The target was a DNA/RNA helicase domain-containing protein from Bacillales, possibly a single domain of it, and the starting design was a nanobody with no well-defined position on its surface. All structures here were predicted, and every outcome was computed from those structures rather than measured.

Target sequence: MEETGNFNGWDKQAFEFKVLDTPQEVYVKVKEKNDEGYNARMLAGYAWDWTSQKQGNGNGEINDVKIPEHHFSMPWNARSLSTTWAIKADGINQIGCVHTSQGLEFDYVGIIIGNDLTYDNASGYLYADYSEYKDKMGKRGLKNDNEQLTELVKNVYKTLLSRGMKGCYVYCRDKKLEAYLKERLALVSGS

Starting nanobody: EVQLQESGGGLVQAGGSLRLSCAASGRTGRIWSEGWFRQAPGKEREFVAEINTYLGTTYYADSVKGRFTISRDNAKNTVYLQMNSLKPEDTAVYYCAALDYGYRTFNYWGQGTQVTVSS

The two are predicted to dock like this:
Amino acid sequence: MEETGNFNGWDKQAFEFKVLDTPQEVYVKVKEKNDEGYNARMLAGYAWDWTSQKQGNGNGEINDVKIPEHHFSMPWNARSLSTTWAIKADGINQIGCVHTSQGLEFDYVGIIIGNDLTYDNASGYLYADYSEYKDKMGKRGLKNDNEQLTELVKNVYKTLLSRGMKGCYVYCRDKKLEAYLKERLALVSGS
Amino acid sequence: EVQLQESGGGLVQAGGSLRLSCAASGRTGRIWSEGWFRQAPGKEREFVAEINTYLGTTYYADSVKGRFTISRDNAKNTVYLQMNSLKPEDTAVYYCAALDYGYRTFNYWGQGTQVTVSS
Repeated sequence: MEETGNFNGWDKQAFEFKVLDTPQEVYVKVKEKNDEGYNARMLAGYAWDWTSQKQGNGNGEINDVKIPEHHFSMPWNARSLSTTWAIKADGINQIGCVHTSQGLEFDYVGIIIGNDLTYDNASGYLYADYSEYKDKMGKRGLKNDNEQLTELVKNVYKTLLSRGMKGCYVYCRDKKLEAYLKERLALVSGS
Repeated sequence: EVQLQESGGGLVQAGGSLRLSCAASGRTGRIWSEGWFRQAPGKEREFVAEINTYLGTTYYADSVKGRFTISRDNAKNTVYLQMNSLKPEDTAVYYCAALDYGYRTFNYWGQGTQVTVSS
């Protein structure tokens, strides 16, 4: 059994941080915590279009967060009040964003990182992918300023990661980023 | 280990209906989704339908939308494929499959059941 990881200033609380191989594993871990009575929710950044906003409110749920290579698809709940989504029984089956999680604390969060953030092996830096970042208003004027875009996207994920008080489970769609995070985690826990 | 057993295949006239069943046994608690694939003679296996065991969400290949319905009985660990308005091109061996949530692709497979649609 891996001990709860102490990551980036989280060492004063027993904190569990895991990078998982599939988005399903993240969901299952979060659901297990939710079923045990912890406040636990799924979160994602702006790596998918919010299609339900464009199609109106009355036609049911749309699975905006899609990872077809894993047969994974879940609704993105950007319309509900954050408190309602956070406490409703079916909120575990909807993925929240930075906006819907604002001002809330969770015991555990599951984070789905899309292709908007990647790791460049050649340079050794994280960088954002402009075409994969779907918050059009938030990225306005940044098409030719990848440094600022990268800081924006990193800040989105830092915010999401901060929502879990007891633990965080992460899936990275970009496999270079996944490998990077696993290596960093192994150095912290193994050193 | 998960074992999948299909049943319900057979010979049916075009325009008719057939219901396939897939009983799952063993360590089924890790199944993320279950689905049906089919393989016609001389062709590659193709996706037909999938149902998510956690969310209940269903997906269909375009060639079967509106004619086939996938459903699940959680108490029996059984998945059904109701096939209506059958056509000769639906003739194939139908395989039940399951996806363990730790895998990228379907990793449990049944032995298949033959469906033959005569004109």

Residues are numbered sequentially along each chain, not by an antibody scheme, and all substitutions are in the nanobody.

## Variant 1: Y54F/T57L

Y54F/T57L removed two hydroxyls from CDR2, at positions with no assignable contacts. The modelled interface deteriorated. The nanobody still had no reliable placement, so no structural reason could be given, and the start remained the working design.

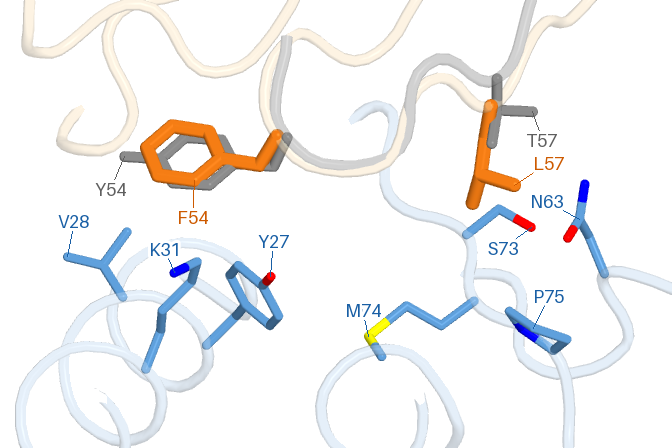
Y54F/T57L near target Y27, V28 and S73, with old side chains gray, new ones orange and target residues blue. Dashes in these pictures mark polar contacts in a single prediction; the description keeps to bonds found in a majority of the models.

## Variant 2: Y101E/R104H

Y101E/R104H made CDR3 more acidic, replacing two residues whose partners were unknown. The variant was predicted to bind more weakly and was dropped. Its pose was too uncertain to say why.

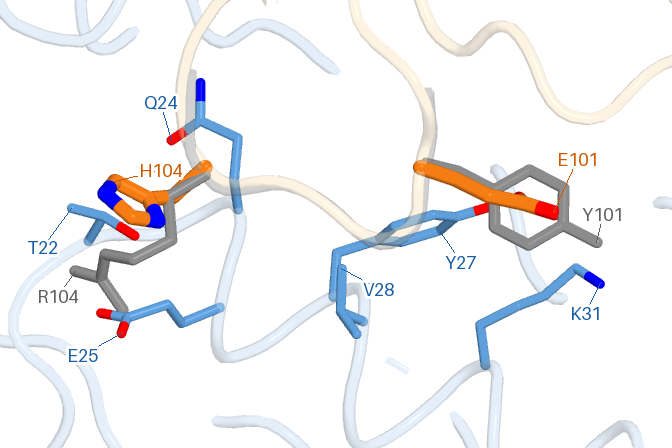
Y101E/R104H near target Q24, E25 and V28, with the old binder laid onto the new pose.

## Variant 3: R104S

R104S exchanged the same CDR3 arginine for a small, neutral residue. The modelled interface was essentially unchanged, and the substitution was not kept. S104 only grazed target E69, H70 and H71, apparently too lightly to matter.

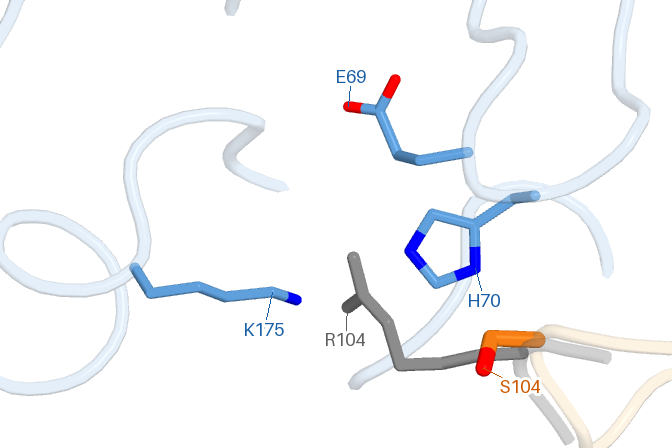
R104S beside target E69, H70 and K175.

## Variant 4: I31T

I31T made a CDR1 residue with no defined contacts smaller and more polar. The modelled interface improved, and this became the working design. The nanobody now had a definable pose, yet T31 made no consistent contact with the target. The benefit may have been indirect, perhaps through loop conformation.

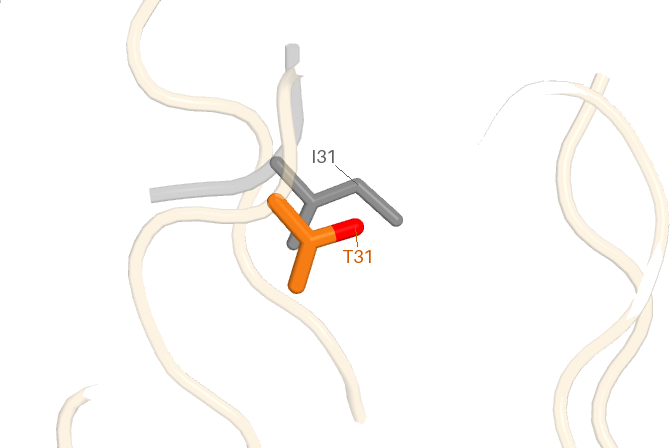
I31T, with no target residue close enough to be drawn.

## Variant 5: L55D/Y59F

L55D/Y59F altered CDR2, where L55 lay against target Y27, M74 and N93, and Y59 hydrogen-bonded to target N63 and S73. Predicted binding was far weaker, and the pair was discarded. The pose became uncertain. Either a charge in a largely hydrophobic patch or the missing hydroxyl could have been responsible.

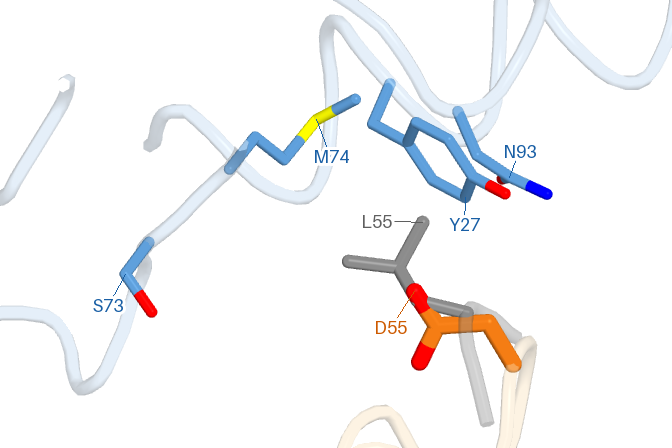
L55D among target Y27, M74 and N93.

## Variant 6: W32L/S33N

W32L/S33N changed CDR1. W32 had rested on target Q24, Y27 and F72 and hydrogen-bonded to the backbone of target H71, a residue that S33 just brushed. By the model, the variant was much less likely to bind and was set aside. No reliable pose remained, plausibly because leucine has neither the indole's broad face nor its NH, though S33N may have contributed.

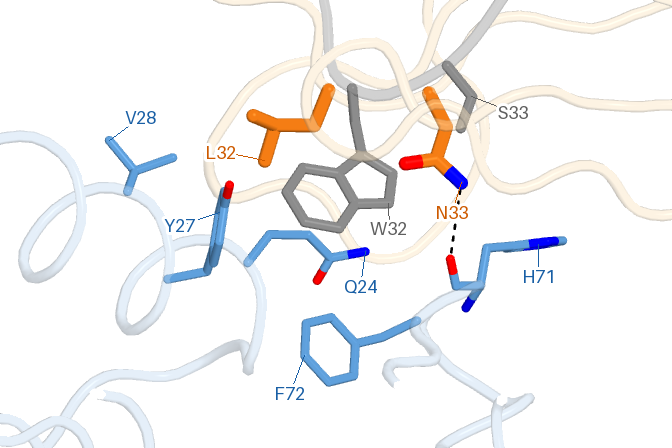
W32L/S33N facing target Q24, Y27, H71 and F72.

## Variant 7: T57Y/R104S

T57Y/R104S replaced two residues with marginal contacts: T57 in CDR2 with target N63, and R104 with target E69, H70 and H71. The variant was predicted to bind more tightly, and both substitutions were carried forward.

Y57 hydrogen-bonded to the target backbone at H71 and S73 and lay against S73, while S104 bonded to target H70. Nanobody Y101 gained a backbone hydrogen bond to target T22, and F106 met target H71, although Y59 lost its bond to target N63. Since R104S alone had been neutral in the starting design, the gain probably involved tyrosine's longer reach, though serine may have mattered in this new setting.

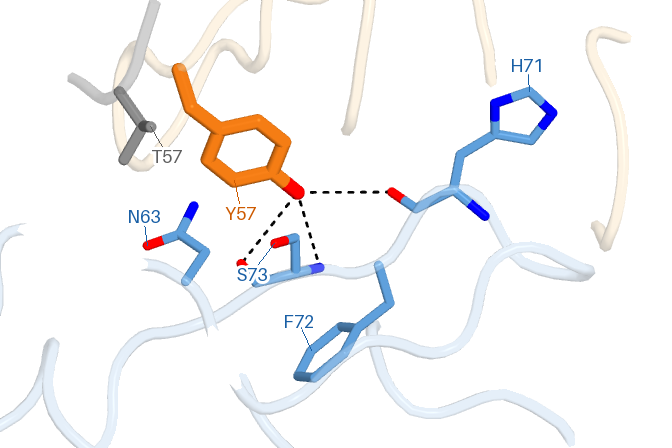
T57Y alongside target N63, H71, F72 and S73.

## Variant 8: W32S/L55I

W32S/L55I removed the tryptophan contacting target Q24, Y27, H71 and F72, and reshaped the leucine touching target N93. The modelled interface deteriorated sharply, so the working design stood. The placement was no longer clear. Losing the large ring seemed the likelier cause, but isoleucine's branching was not tested separately.

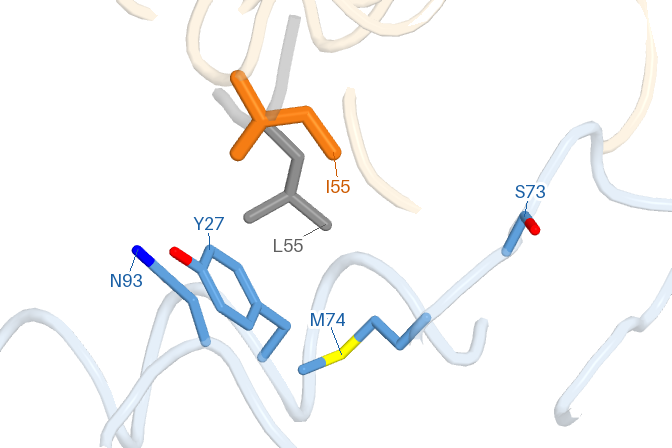
L55I near target Y27, M74 and N93, with the variant laid onto the earlier design's pose.

## Variant 9: L99F/G102D

L99F/G102D enlarged two CDR3 residues: L99, which sat against target H71, and G102, which skimmed target T22 and E25. Much weaker binding was predicted, and neither was retained. The nanobody lost its defined pose; phenylalanine may have crowded H71, or aspartate may have been repelled by E25.

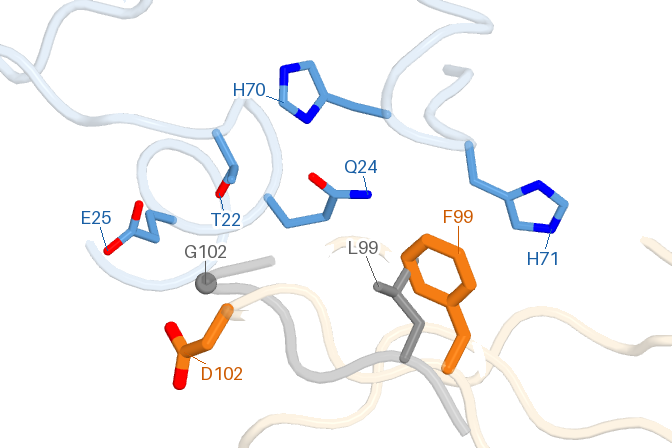
L99F/G102D near target T22, E25 and H71.

## Variant 10: Y101T

Y101T shortened a CDR3 side chain lying across target Q24, E25 and V28. The model made this variant far less likely to bind, and tyrosine stayed. T101 kept the backbone bond to target T22 and still touched Q24 and V28, but no longer E25. Nanobody Y57 also exchanged its contacts with target H71 and S73 for N63, suggesting that the ring at 101 both covered the target helix and helped orient the whole binder.

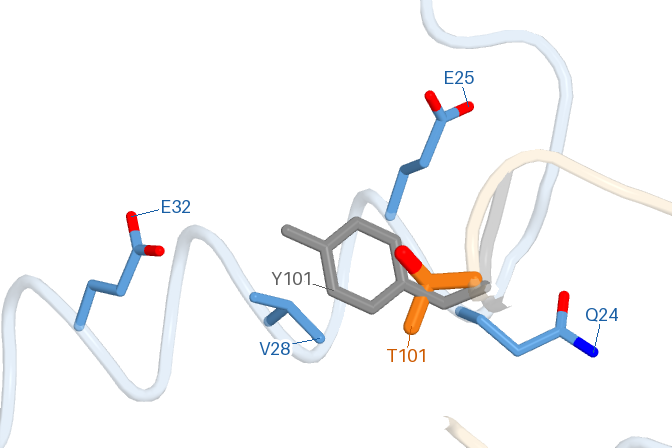
Y101T against target Q24, E25 and V28.

## Variant 11: G102F/Y103L

G102F/Y103L changed two lightly engaged CDR3 residues, G102 near target T22 and E25, and Y103 near target T22, Q24 and H70. The modelled interface deteriorated, and the pair was dropped. F102 reached E25, but L103 had no stable partner, and nanobody Y57 lost its bond to the target H71 backbone. Despite added contacts from Y57 and S104, the bulky phenylalanine may have disturbed the fit.

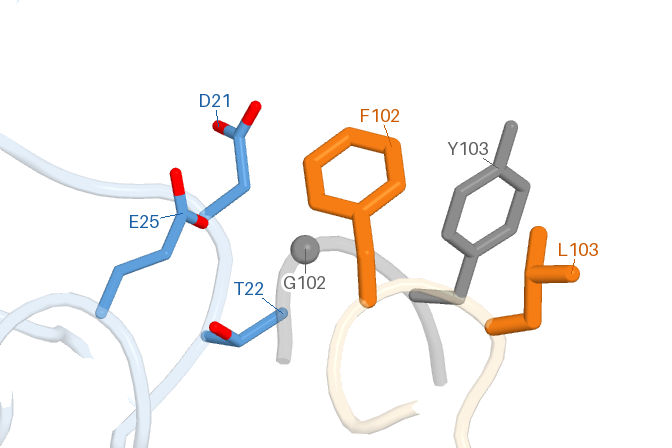
G102F/Y103L beside target D21, T22 and E25.

## Variant 12: L55Y

L55Y put an aromatic ring where leucine met target N93. The variant was predicted to bind far more weakly and was not kept. With this single change the pose became unreliable, suggesting that the site could not accommodate a wide, rigid side chain.

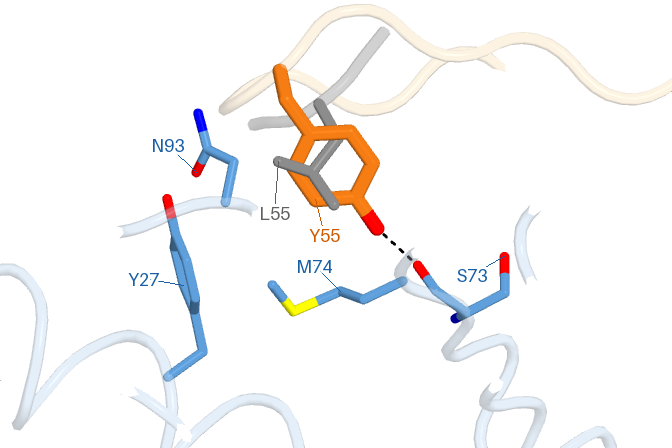
L55Y among target Y27, M74 and N93.

## Variant 13: Y54F/L55V

Y54F/L55V trimmed both Y54, which leaned on target Y27, V28 and K31, and the leucine beside target N93. The modelled interface deteriorated greatly, leaving the working design in place. No clear pose survived. Valine may have been too short, although Y54F had now appeared in two unfavorable pairs and could have shared the blame.

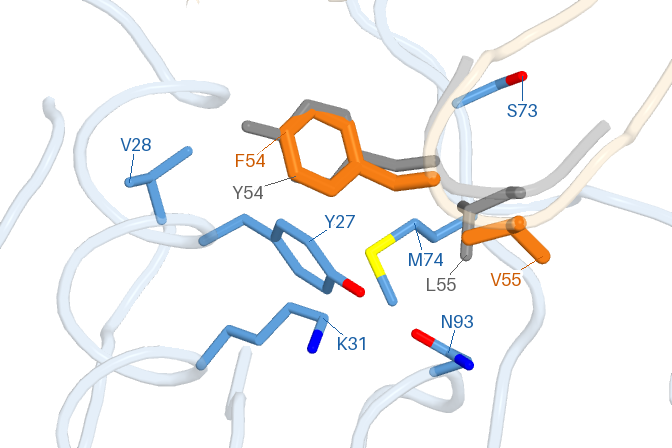
Y54F/L55V near target Y27, V28, K31 and N93.

## Variant 14: Y57V/Y59N

Y57V/Y59N removed two CDR2 tyrosines, Y57 bonded to the target backbone at H71 and S73, and Y59 to target S73. Binding was less likely by the model, so both tyrosines stayed. V57 touched only target N63, and the new asparagine found no lasting contact. The shorter side chains presumably could not reach the target strand.

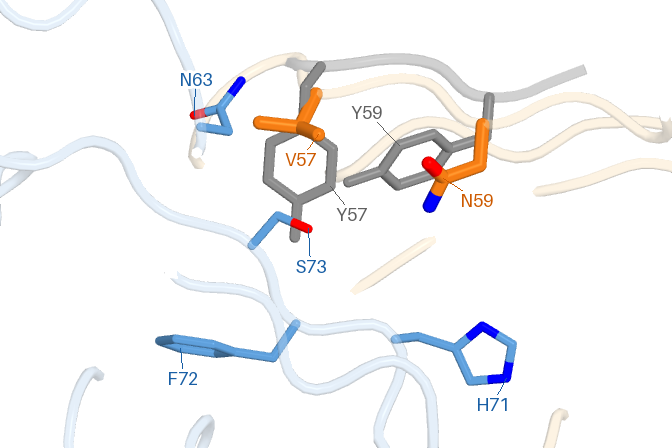
Y57V/Y59N alongside target N63, H71 and S73.

## Variant 15: G102A/Y103R

G102A/Y103R replaced the glycine skimming target T22 and E25 and the tyrosine brushing target T22, Q24 and H70. The modelled interface improved, giving a new working design. A102 nestled against E25, and R103 hydrogen-bonded through its backbone to Q24. A methyl group may have fitted where a ring or an acid had not, but the substitutions were not separated, and the contacts showed no role for the arginine side chain.

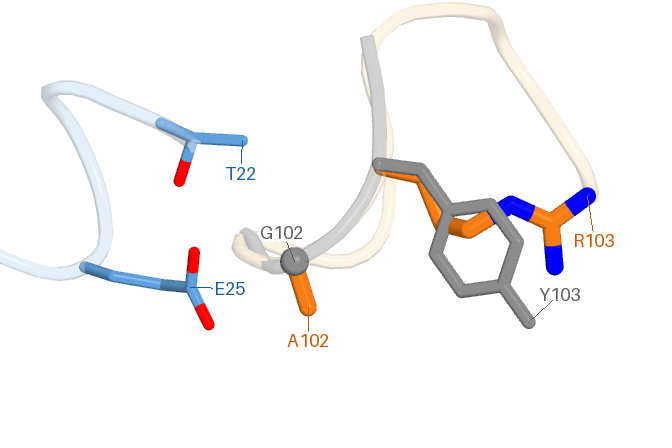
G102A/Y103R beside target T22 and E25.

## Variant 16: L55M/Y59W

L55M/Y59W changed L55, by then touching target Y27 and N93, and Y59, hydrogen-bonded to target K66 and S73. Tighter binding was predicted, and both joined the working design.

M55 contacted target M74 as well as Y27 and N93, and W59 spread over target G60, E61 and S73. Nanobody Y57 gained target G58, G60 and P75, while A102 lost target E25. Flexible, unbranched methionine probably suited the patch, and the indole's area may have outweighed the lost hydrogen bonds, though neither could be credited alone.

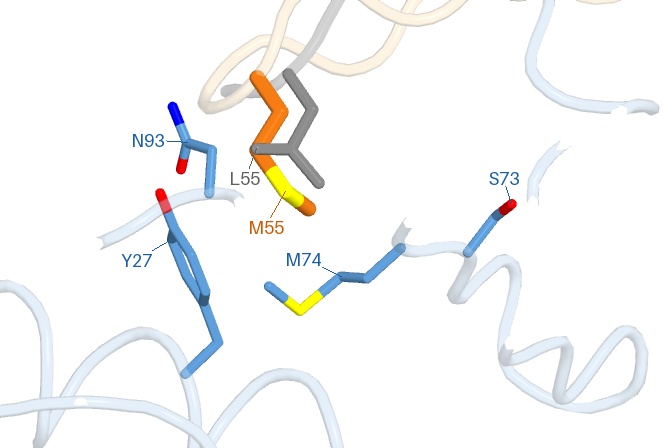
L55M among target Y27, M74 and N93.

## Variant 17: S33G

S33G deleted a CDR1 side chain that scarcely reached target H71. The modelled interface deteriorated severely, and serine was retained. G33 had no steady partner, neighboring W32 lost its bond to the target H71 backbone, and Y57 moved from target G60 and N63 to N93. Glycine's flexibility may have loosened the loop that positioned the tryptophan.

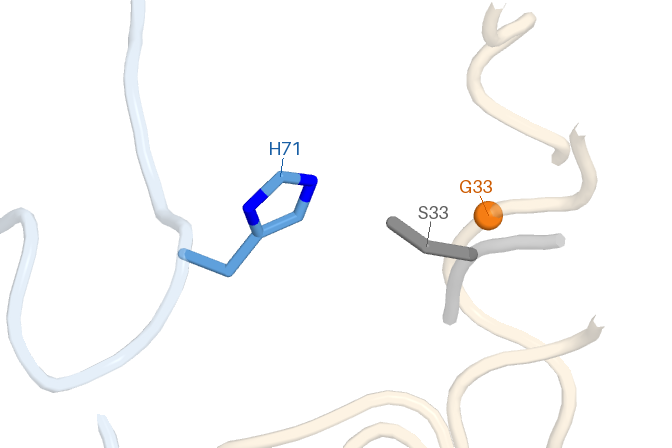
S33G next to target H71.

## Variant 18: S33N/Y54V

S33N/Y54V enlarged the serine near target H71 and shrank the tyrosine resting on target Y27 and V28. The variant was predicted to bind more weakly and was not adopted. N33 bonded to the H71 backbone and CDR3 gained contacts, but V54 reached only Y27. Nanobody M55 also lost target Y27, and nanobody T58 lost its hydrogen bonds to target G58. Poorer seating of CDR2 probably outweighed the gains.

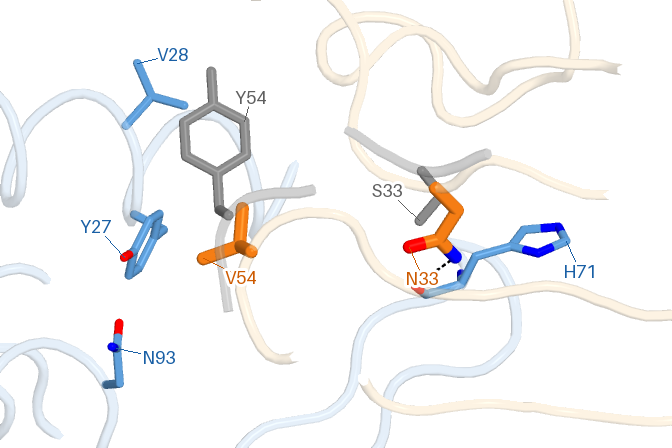
S33N/Y54V near target Y27, V28, H71 and N93.

## The final design and what the target favors

The best design was variant 16, carrying I31T/L55M/T57Y/Y59W/G102A/Y103R/R104S. It had a confidently modelled interface and was predicted to bind far more tightly than the start.

Final nanobody: EVQLQESGGGLVQAGGSLRLSCAASGRTGRTWSEGWFRQAPGKEREFVAEINTYMGYTWYADSVKGRFTISRDNAKNTVYLQMNSLKPEDTAVYYCAALDYARSTFNYWGQGTQVTVSS

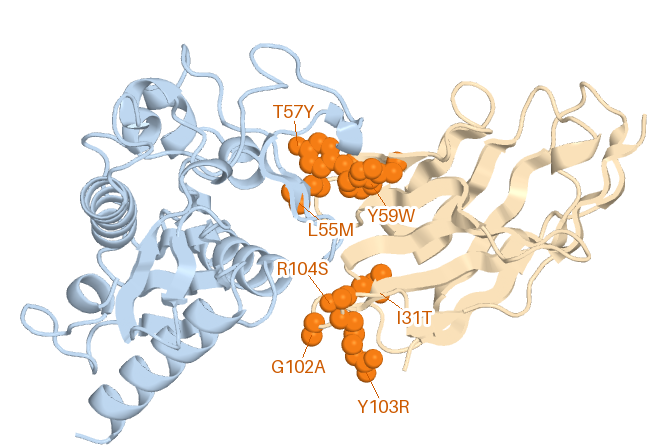
The final complex, with the target pale blue, the binder pale orange and side chains that differ from the start as orange spheres.

The predictions favor aromatic side chains at nanobody positions 32, 54 and 101, covering the target helix from Q24 to V28, with W32 also bridging to target H71 and F72. Nanobody E50, L99, S104 and F106 surround target H71, with the small, polar S104 also bonding to target H70. In CDR2, the favored combination is methionine at 55, against target Y27, M74 and N93, and large aromatics at 57 and 59, over the target's G58–N63 stretch, S73 and P75. Backbone hydrogen bonds from nanobody T58 and a salt bridge from framework K65 to target E61 complete that edge.

The predictions also favor threonine at 31, serine at 33 and alanine at 102 paired with arginine at 103, although these side chains make little direct contact. Single substitutions argue against glycine at 33, tyrosine at 55 and threonine at 101. Paired ones argue, less decisively, against shrinking the other interface aromatics, acidic or β-branched residues at 55, and bulk or negative charge at 102.